A tyrosine marks the spot where the last helix of this site gives way to a loop, with an aromatic ring to offer on one side and a tail bearing valine and leucine on the other. The target is the excreted virulence factor EspC (Type VII ESX diderm) from Micromonosporaceae, possibly a single domain of it, and the binder is an antibody Fv. None of these binders has been made or assayed, so every structure and binding effect is a prediction.

Target sequence: MATDSLDELSTAVLGPSGRLGEVIADAPRLTHSVQALECDRRALLAAMTARAAADRHAEEQLAQRLTAYRQRTADVLHQAYGVDLGGET

Starting Fv: VH: EVQLQESGPSLVKPSQTLSLTCSVTGDLKGIDSWNWIRKFPGNKLEYMGYITILGITGYNPSLESRISITRDTSKNQYYLQLNSVTTEDTATYFCARIVLKNFHMYWGQGTTLTVSS VL: QAVVTQESALTTSPGETVTLTCRSSTGAVTDGHKANWVQEKPDHLFTGLIGGTSNRVPGVPARFSGSLIGDKAALTITGAQTEDEAIYFCALKYNKLLVFGGGTKLTVL

Predicted starting complex, target first:
Amino acid sequence: MATDSLDELSTAVLGPSGRLGEVIADAPRLTHSVQALECDRRALLAAMTARAAADRHAEEQLAQRLTAYRQRTADVLHQAYGVDLGGET
Amino acid sequence: EVQLQESGPSLVKPSQTLSLTCSVTGDLKGIDSWNWIRKFPGNKLEYMGYITILGITGYNPSLESRISITRDTSKNQYYLQLNSVTTEDTATYFCARIVLKNFHMYWGQGTTLTVSS
Amino acid sequence: QAVVTQESALTTSPGETVTLTCRSSTGAVTDGHKANWVQEKPDHLFTGLIGGTSNRVPGVPARFSGSLIGDKAALTITGAQTEDEAIYFCALKYNKLLVFGGGTKLTVL
Repeated sequence: MATDSLDELSTAVLGPSGRLGEVIADAPRLTHSVQALECDRRALLAAMTARAAADRHAEEQLAQRLTAYRQRTADVLHQAYGVDLGGET
Repeated sequence: EVQLQESGPSLVKPSQTLSLTCSVTGDLKGIDSWNWIRKFPGNKLEYMGYITILGITGYNPSLESRISITRDTSKNQYYLQLNSVTTEDTATYFCARIVLKNFHMYWGQGTTLTVSS
Repeated sequence: QAVVTQESALTTSPGETVTLTCRSSTGAVTDGHKANWVQEKPDHLFTGLIGGTSNRVPGVPARFSGSLIGDKAALTITGAQTEDEAIYFCALKYNKLLVFGGGTKLTVL
């Protein structure tokens, strides 16, 4: 179900990433990148709350935005800690 | 203080699926990953794979066809599933937290699994 | 396929300084390998000692230190104590995954 899948993706991506502010203390050079991600996280949470039921186009766009956000976050964590946290293959 | 505890069956039969849980308590700080390691009879350790704060996984290629690592962030639990086990999967299984800032590694107490018919 | 090699056994005496090494089959060990040292005591009690080459885990005695020596990662115990008798594993990071060495059995007599 697209709605259940979107909610699951949102929880997986946006729930844990609420701790990203901790990266600034560890890698101050990435402050702008982390702040942009925190801003995007808040916008995505608001968009999830405000979405119209059964609007497939809007849900597909949100899924694409969540996936892009996940990748950008993985890239920032890689830059901060020198560890590849992205998905395999 | 963060504590890790593995739980699951101590005995499974060949061809079954092993399912283990890592339960985490305490006040988590830092950006971390959650890892599964096993120790075979003897002294051999094998790193099995990880799951990150973003739910991204990576697996040892030797296990990739059989392994799945998942989590439930609301319960602070991390799960290992290993399909189609054989007696060669007999080992003590550990979950471990790695704090990415300094690569400090914190281990659970381990849970011993025997695969026997 | 990377192989991580450690001494199989070392013997020392209380008060002596002993160094355990961790070698990579792919070449020199660097900070990028995130060398990790863990201690195993009976029964399956694993304690992290050092991460990221030299970062001592909180609560680990100061006699334990980590470094790079030559092409290897090293764990040095300055002033070994009888309770340091244990098996010591190193792990090195290759790409996304860790590879463990075979462990060094340290005997303190």

Heavy and light chain residues carry the prefixes H: and L:, and target residues have none. Numbering runs sequentially along each chain, without an antibody scheme.

That tyrosine is Tyr81. In the starting model it meets H:Ile31 of CDR-H1 and H:Leu100 and H:Lys101 of CDR-H3, and the lysine also forms a salt bridge with Asp26. CDR-H2 spans the helix around Arg70 and Thr73 and reaches Leu85 in the tail, where the light chain also makes contact. Each step is compared with the baseline, meaning the best design up to that point.

Step 1 is H:Thr52Leu in CDR-H2, and the variant is expected to be a stronger binder. Both side chains rest against Leu85, but leucine is larger and wholly nonpolar, which probably suits that partner better. The pose also moves: H:Ile53 trades Pro16 for Leu77, H:Leu54 trades Ala74 for Val13, and H:Ile31 lets go of Leu77. Some of the gain may come from this reseating. The variant becomes the baseline.

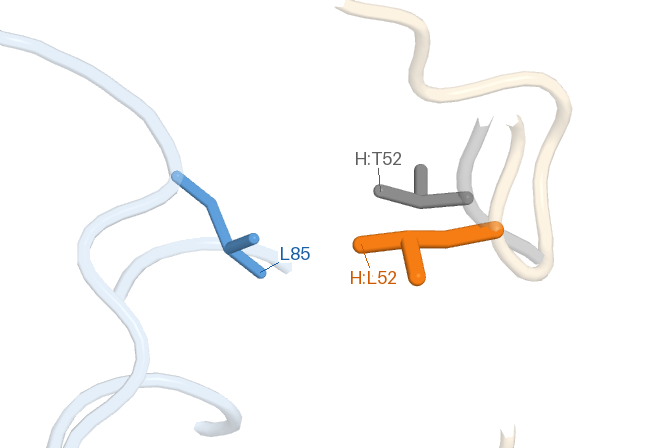
H:Thr52Leu beside Leu85, with the old side chain in gray, the new one in orange and target residues in blue, as in all the close-ups. Dashes in these pictures mark polar contacts in a single prediction; some don't hold up in repeat predictions, and the text doesn't count them.

Step 2, H:Tyr50His in CDR-H2, is predicted to be neutral. The tyrosine only grazes Leu85, whereas histidine makes a hydrogen bond to that residue's backbone. The new bond brings no evident gain, perhaps because a polar group must give up water to form it. The baseline keeps tyrosine.

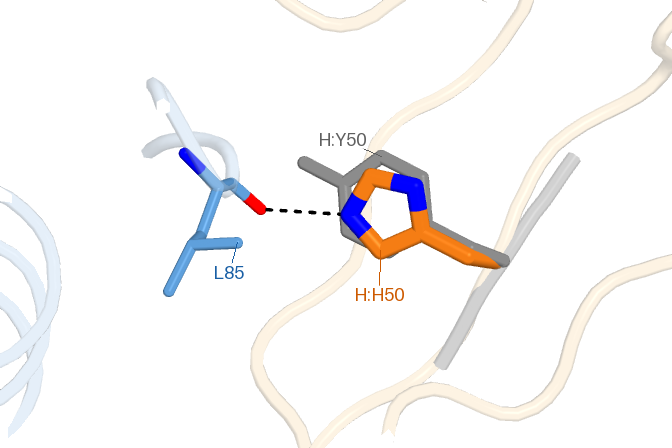
H:Tyr50His shown with Leu85.

Step 3 makes H:Trp34Gln in CDR-H1, and predicted affinity is about the same. Neither residue has a consistent contact with the target. Elsewhere, H:Asp32 gains a salt bridge to Arg19 and the framework residue H:Arg71 bonds to the Ala12 backbone, without a net benefit. The substitution is not kept.

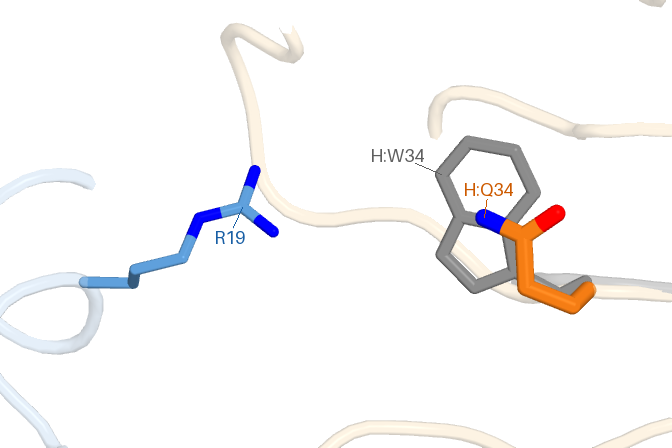
H:Trp34Gln shown with Arg19.

In step 4, H:Lys101Val in CDR-H3 is predicted to be severely deleterious. The baseline lysine lies against Asp26 and Tyr81, a good match for a long aliphatic stem ending in a positive charge. Valine has neither the reach nor the charge. That is a plausible cause, though the variant yields no reliable complex to inspect. Lysine stays.

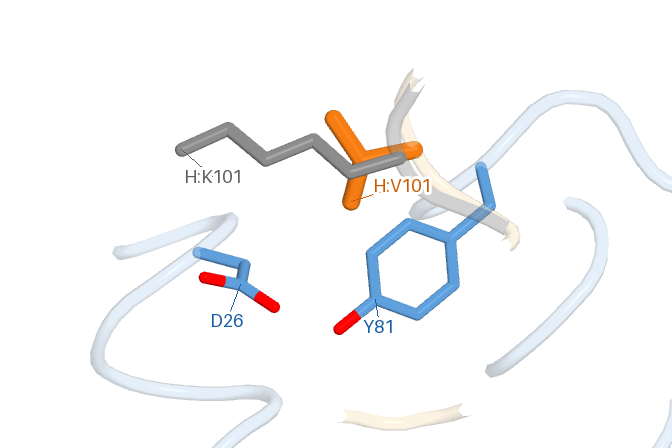
H:Lys101Val overlaid on the earlier design's pose, with Asp26 and Tyr81.

Step 5 combines H:Ile56Met in CDR-H2 with L:Asn95Ser in CDR-L3, and the pair outperforms the baseline in silico. Methionine touches Arg70 and Ala74, as isoleucine does, and its flexible, unbranched chain may fit that helix surface more easily. Serine skims Asp84, like the asparagine, and also Glu88. H:Arg71 picks up a hydrogen bond to the Ala12 backbone. These small differences cannot assign the gain to either substitution, and both enter the baseline.

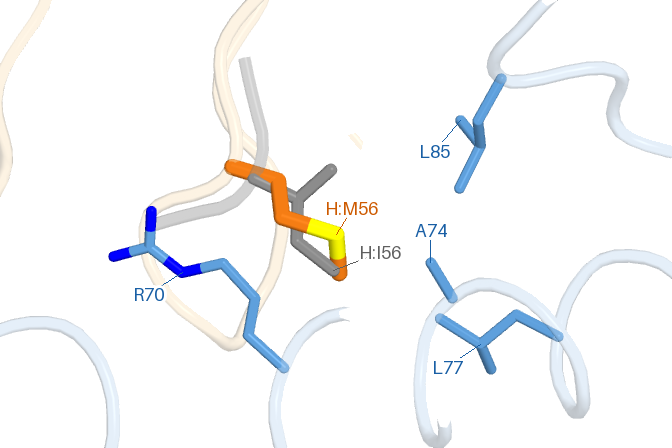
H:Ile56Met shown with Arg70, Ala74, Leu77 and Leu85.

Step 6 pairs H:Leu54Gln in CDR-H2 with H:Lys101Met, and predicted affinity is far lower. The baseline leucine nestles among Val13, Tyr69, Arg70 and Thr73, where a polar amide is probably a poor substitute. Methionine keeps much of lysine's length but cannot make its salt bridge with Asp26. The model finds no convincing placement for this variant, and either substitution could be responsible. Both are dropped.

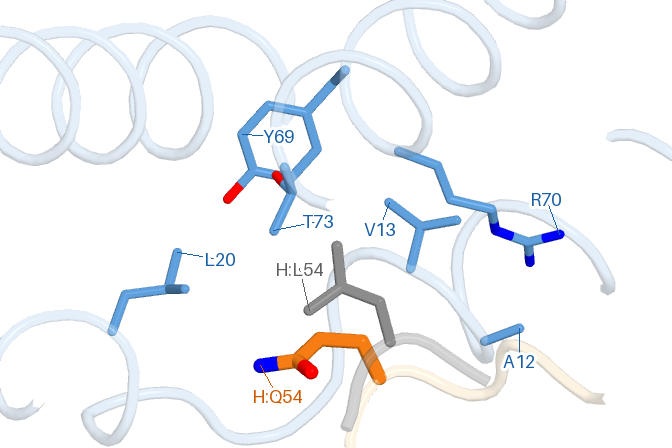
H:Leu54Gln overlaid on the earlier design's pose, with Ala12, Val13, Leu20, Tyr69, Arg70 and Thr73.

Step 7, L:Lys93Gln in CDR-L3, is predicted to be harmless. Lysine leans on Val83, while glutamine only brushes Gly82 and Val83, and H:Lys101 loses its contact with Tyr81. The positive charge at L:93 appears dispensable, which makes sense beside a nonpolar partner. With nothing gained, the baseline stands.

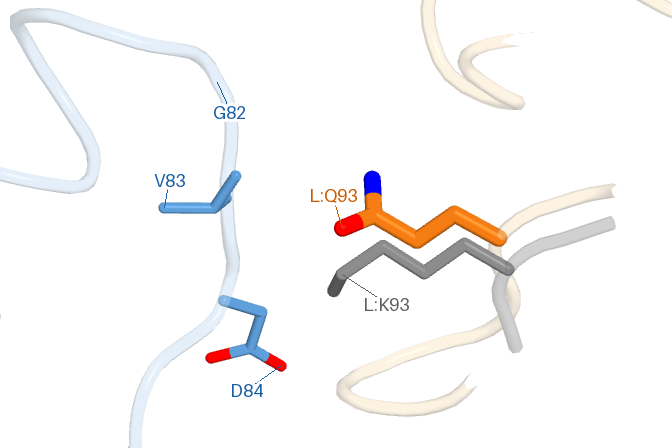
L:Lys93Gln shown with Gly82, Val83 and Asp84.

Step 8 brings H:Lys29Arg in CDR-H1 together with H:Leu100Ala in CDR-H3, giving what is expected to be a much weaker binder. H:Lys29 has only glancing contact with Arg19 and Glu22, and arginine preserves its charge. H:Leu100 sits against Tyr81, and alanine removes most of that nonpolar surface. The truncation is the likelier cause, but it is not tested alone and the variant has no dependable pose. Neither is retained.

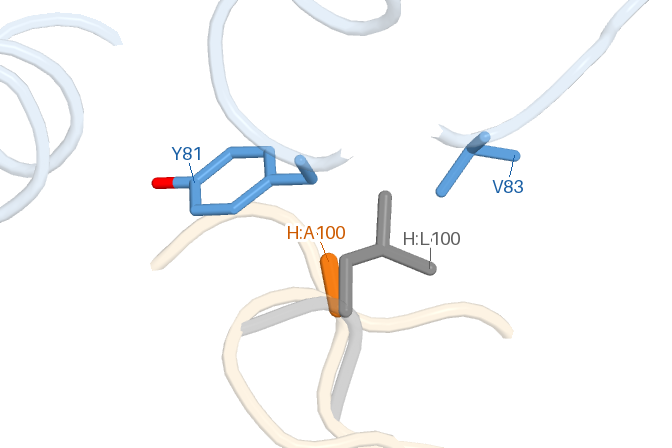
H:Leu100Ala overlaid on the earlier design's pose, with Tyr81 and Val83.

With L:Ser95Pro in step 9, predicted affinity is essentially unchanged. Serine lightly touches Asp84 and Glu88, and proline just Asp84. Losing the hydroxyl and restricting the backbone seem to matter little at this edge of the interface. Serine remains in the baseline.

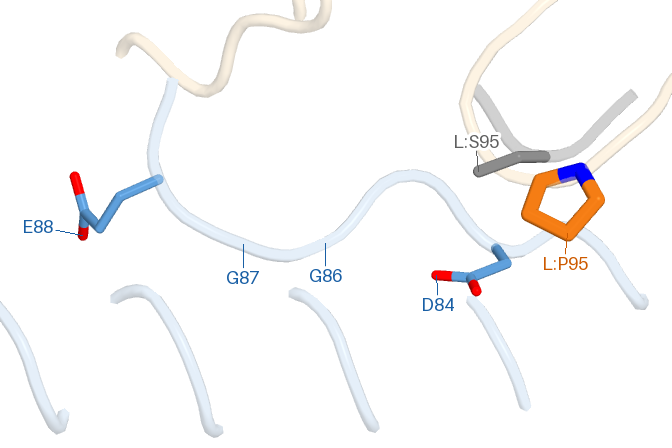
L:Ser95Pro shown with Asp84, Gly86, Gly87 and Glu88.

Step 10 joins H:Leu100Lys to L:Ser95Tyr and underperforms badly in silico. The first puts a charge where leucine meets the Tyr81 ring. The second puts a bulky ring where serine skims the acidic residues of the tail. No trustworthy complex emerges, so lost nonpolar contact and crowding of the tail are both possible explanations. The pair is discarded.

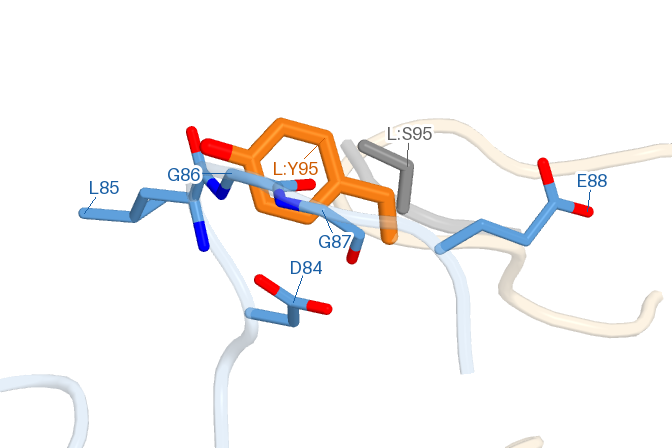
L:Ser95Tyr overlaid on the earlier design's pose, with Asp84, Leu85, Gly86, Gly87 and Glu88.

Step 11 is L:Tyr94Gln in CDR-L3, which is predicted to be neutral. Neither side chain holds a lasting contact with the target, so removing the ring presumably takes little from the interface. The baseline is unchanged.

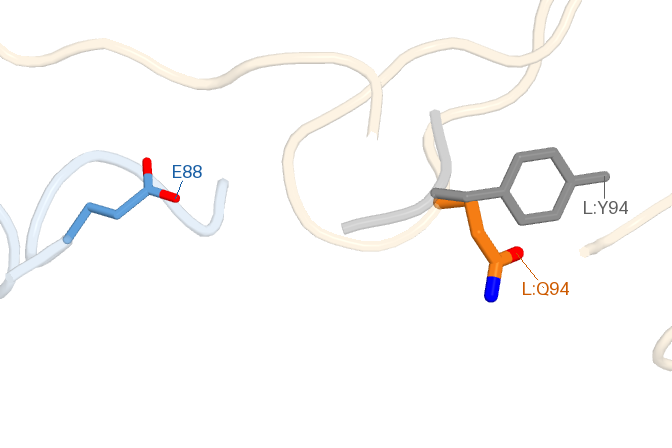
L:Tyr94Gln shown with Glu88.

In step 12, H:Lys101Asn is predicted to be very harmful. The lysine touches Tyr81 and forms a salt bridge with Asp26, while the asparagine variant cannot be placed with confidence. Asparagine can donate hydrogen bonds, but it is short and uncharged. Valine, methionine and asparagine all lack the positive charge, which suggests that it matters, although methionine is only seen alongside another substitution. Lysine stays.

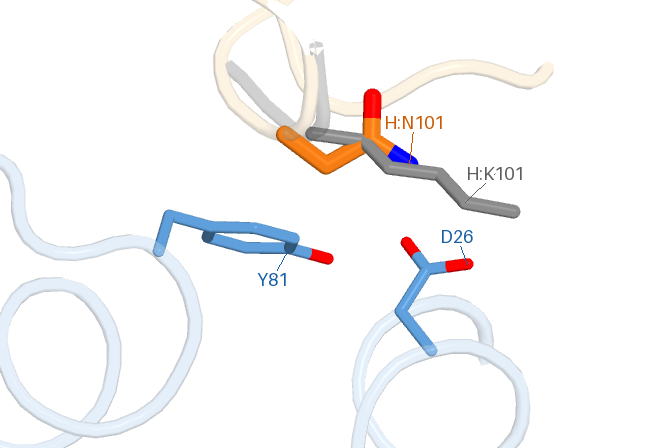
H:Lys101Asn overlaid on the earlier design's pose, with Asp26 and Tyr81.

Step 13 combines H:Gly55Asn in CDR-H2 with L:Lys93Leu, and predicted affinity is higher. Glycine makes only faint contact with Ala12 and Arg70, whereas asparagine settles against Ala12 and bonds to Arg70 through its own backbone. Leucine keeps the Val83 contact with a nonpolar side chain that should suit it. H:Arg71 switches its hydrogen bond from the Ala12 backbone to Ser17, H:Leu100 gains Leu85, and H:Ile31 loses Arg19. The credit cannot be divided, and both substitutions go into the baseline.

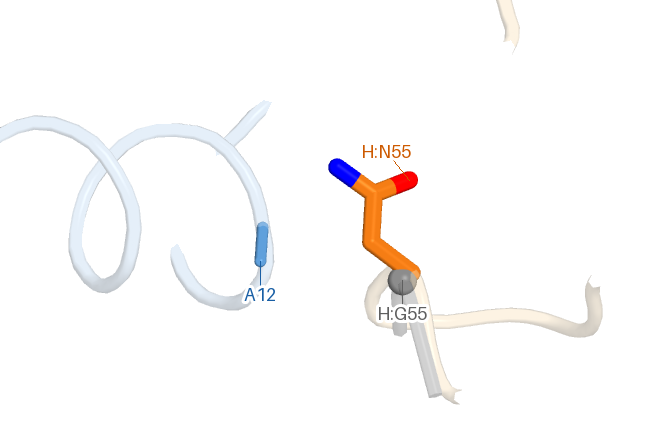
H:Gly55Asn shown with Ala12.

Step 14 applies H:Tyr50His to this baseline, where it is predicted to be strongly deleterious. The tyrosine now lies against Leu85 and makes a hydrogen bond to the Gly86 backbone. Histidine contacts Leu85 and bonds to its backbone, but the Gly86 bond is gone, and a new contact between L:Lys34 and Gly82 does not compensate. The same substitution is neutral in step 2, probably because the tyrosine is hardly engaged there. A tolerated substitution needs rechecking once its surroundings change. Tyrosine is kept.

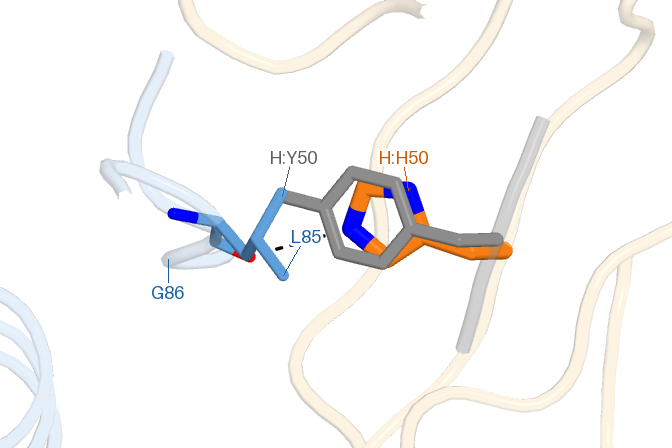
H:Tyr50His shown with Leu85 and Gly86.

Step 15, H:Phe103Asn in CDR-H3, is expected to give a much weaker binder. Phenylalanine covers Val83, while the small, polar asparagine has no stable partner on the target. The pose shifts, and H:Tyr50 loses its Gly86 bond, H:Met56 its Gly86 contact and H:Leu100 its Leu85 contact. The ring may therefore help hold the whole tail in place against the Fv. The baseline keeps it.

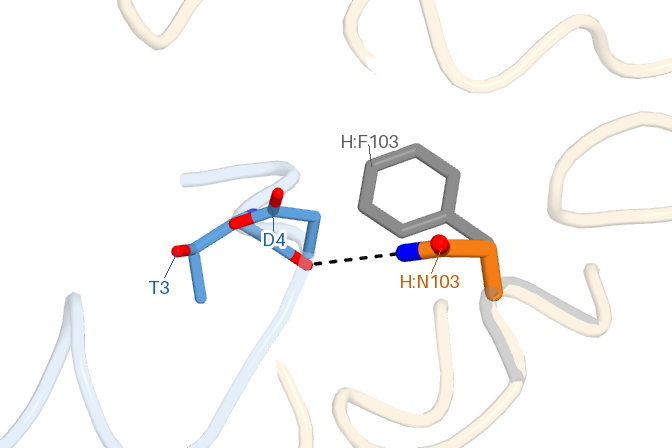
H:Phe103Asn with the old binder overlaid on the new pose, shown with Thr3 and Asp4.

Step 16 pairs H:Leu54Trp with L:Leu93Phe, and predicted affinity is much lower. Tryptophan keeps Thr73 and the bond from its backbone to Arg70, but exchanges leucine's snug contacts with Val13, Tyr69 and Arg70 for Leu20 and Leu77. Phenylalanine still touches Val83. As the pose moves, H:Ile53 leaves Leu77 for Pro16 and Arg19, H:Asn55 bonds to the Ala12 backbone, H:Arg71 loses Ser17 and L:Lys96 loses Leu85. The indole may be too big for the leucine's niche, though the phenylalanine could contribute too. Neither is carried forward.

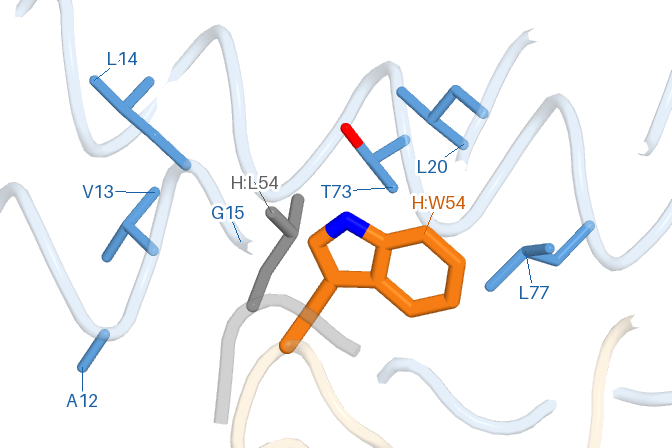
H:Leu54Trp shown with Ala12, Val13, Leu14, Gly15, Leu20, Thr73 and Leu77.

In step 17, H:Leu100Tyr underperforms by a wide margin in silico. Leucine touches both Tyr81 and Leu85, and the tyrosine variant produces no credible pose. A longer, rigid ring with a polar tip may not fit there. Together with the alanine and lysine variants, each of which carries a second substitution, this suggests a need for a medium-sized aliphatic residue. Leucine stays.

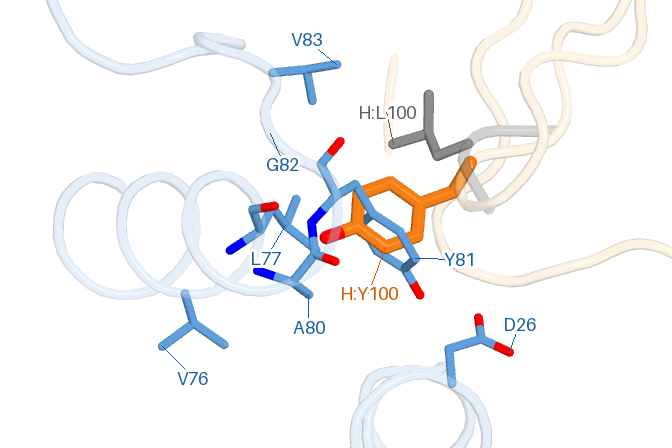
H:Leu100Tyr overlaid on the earlier design's pose, with Asp26, Val76, Leu77, Ala80, Tyr81, Gly82 and Val83.

The best design overall is the baseline from step 13, carrying H:Thr52Leu, H:Gly55Asn, H:Ile56Met, L:Lys93Leu and L:Asn95Ser. It is expected to be a much stronger binder than the starting Fv, with moderate confidence in the modelled interface.

Final Fv: VH: EVQLQESGPSLVKPSQTLSLTCSVTGDLKGIDSWNWIRKFPGNKLEYMGYILILNMTGYNPSLESRISITRDTSKNQYYLQLNSVTTEDTATYFCARIVLKNFHMYWGQGTTLTVSS VL: QAVVTQESALTTSPGETVTLTCRSSTGAVTDGHKANWVQEKPDHLFTGLIGGTSNRVPGVPARFSGSLIGDKAALTITGAQTEDEAIYFCALLYSKLLVFGGGTKLTVL

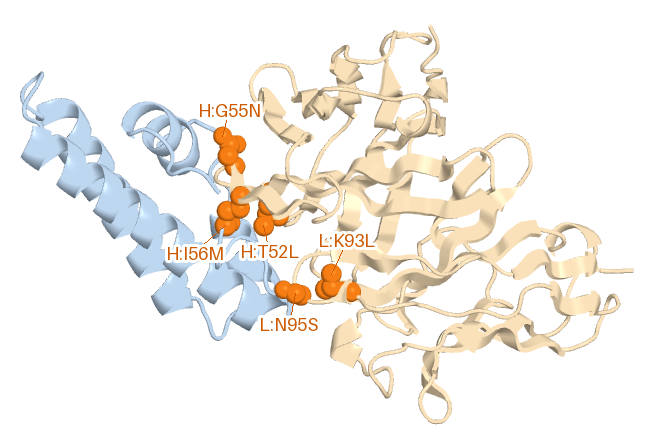
The whole final complex, with the target in pale blue, the binder in pale orange and the side chains that differ from the start as orange spheres.

The predictions favor a binder that covers Tyr81, Val83 and Leu85 with well-fitted nonpolar side chains and supplies a positive charge to Asp26. Here that means leucine at H:100 against Tyr81 and Leu85, phenylalanine at H:103 on Val83, leucine at H:52 on Leu85, and lysine at H:101 for the salt bridge. Tyrosine is favored at H:50 once it can reach the Gly86 backbone.

Along the helices, the models favor leucine at H:54 among Val13, Tyr69, Arg70 and Thr73, although that position is only varied in pairs. Asparagine at H:55, methionine at H:56, leucine at L:93 and serine at L:95 are also supported only as members of beneficial pairs. H:34 and L:94 tolerate glutamine, and L:95 tolerates proline, with no predicted gain.

The predictions argue against short, uncharged residues at H:101, a small polar residue at H:103 and tyrosine at H:100. More tentatively, they disfavor shrinking or charging H:100 and making H:54 polar or much bulkier. Added hydrogen bonds and salt bridges do not reliably raise predicted affinity on this target, so they are a poor reason to disturb a side chain that already fits.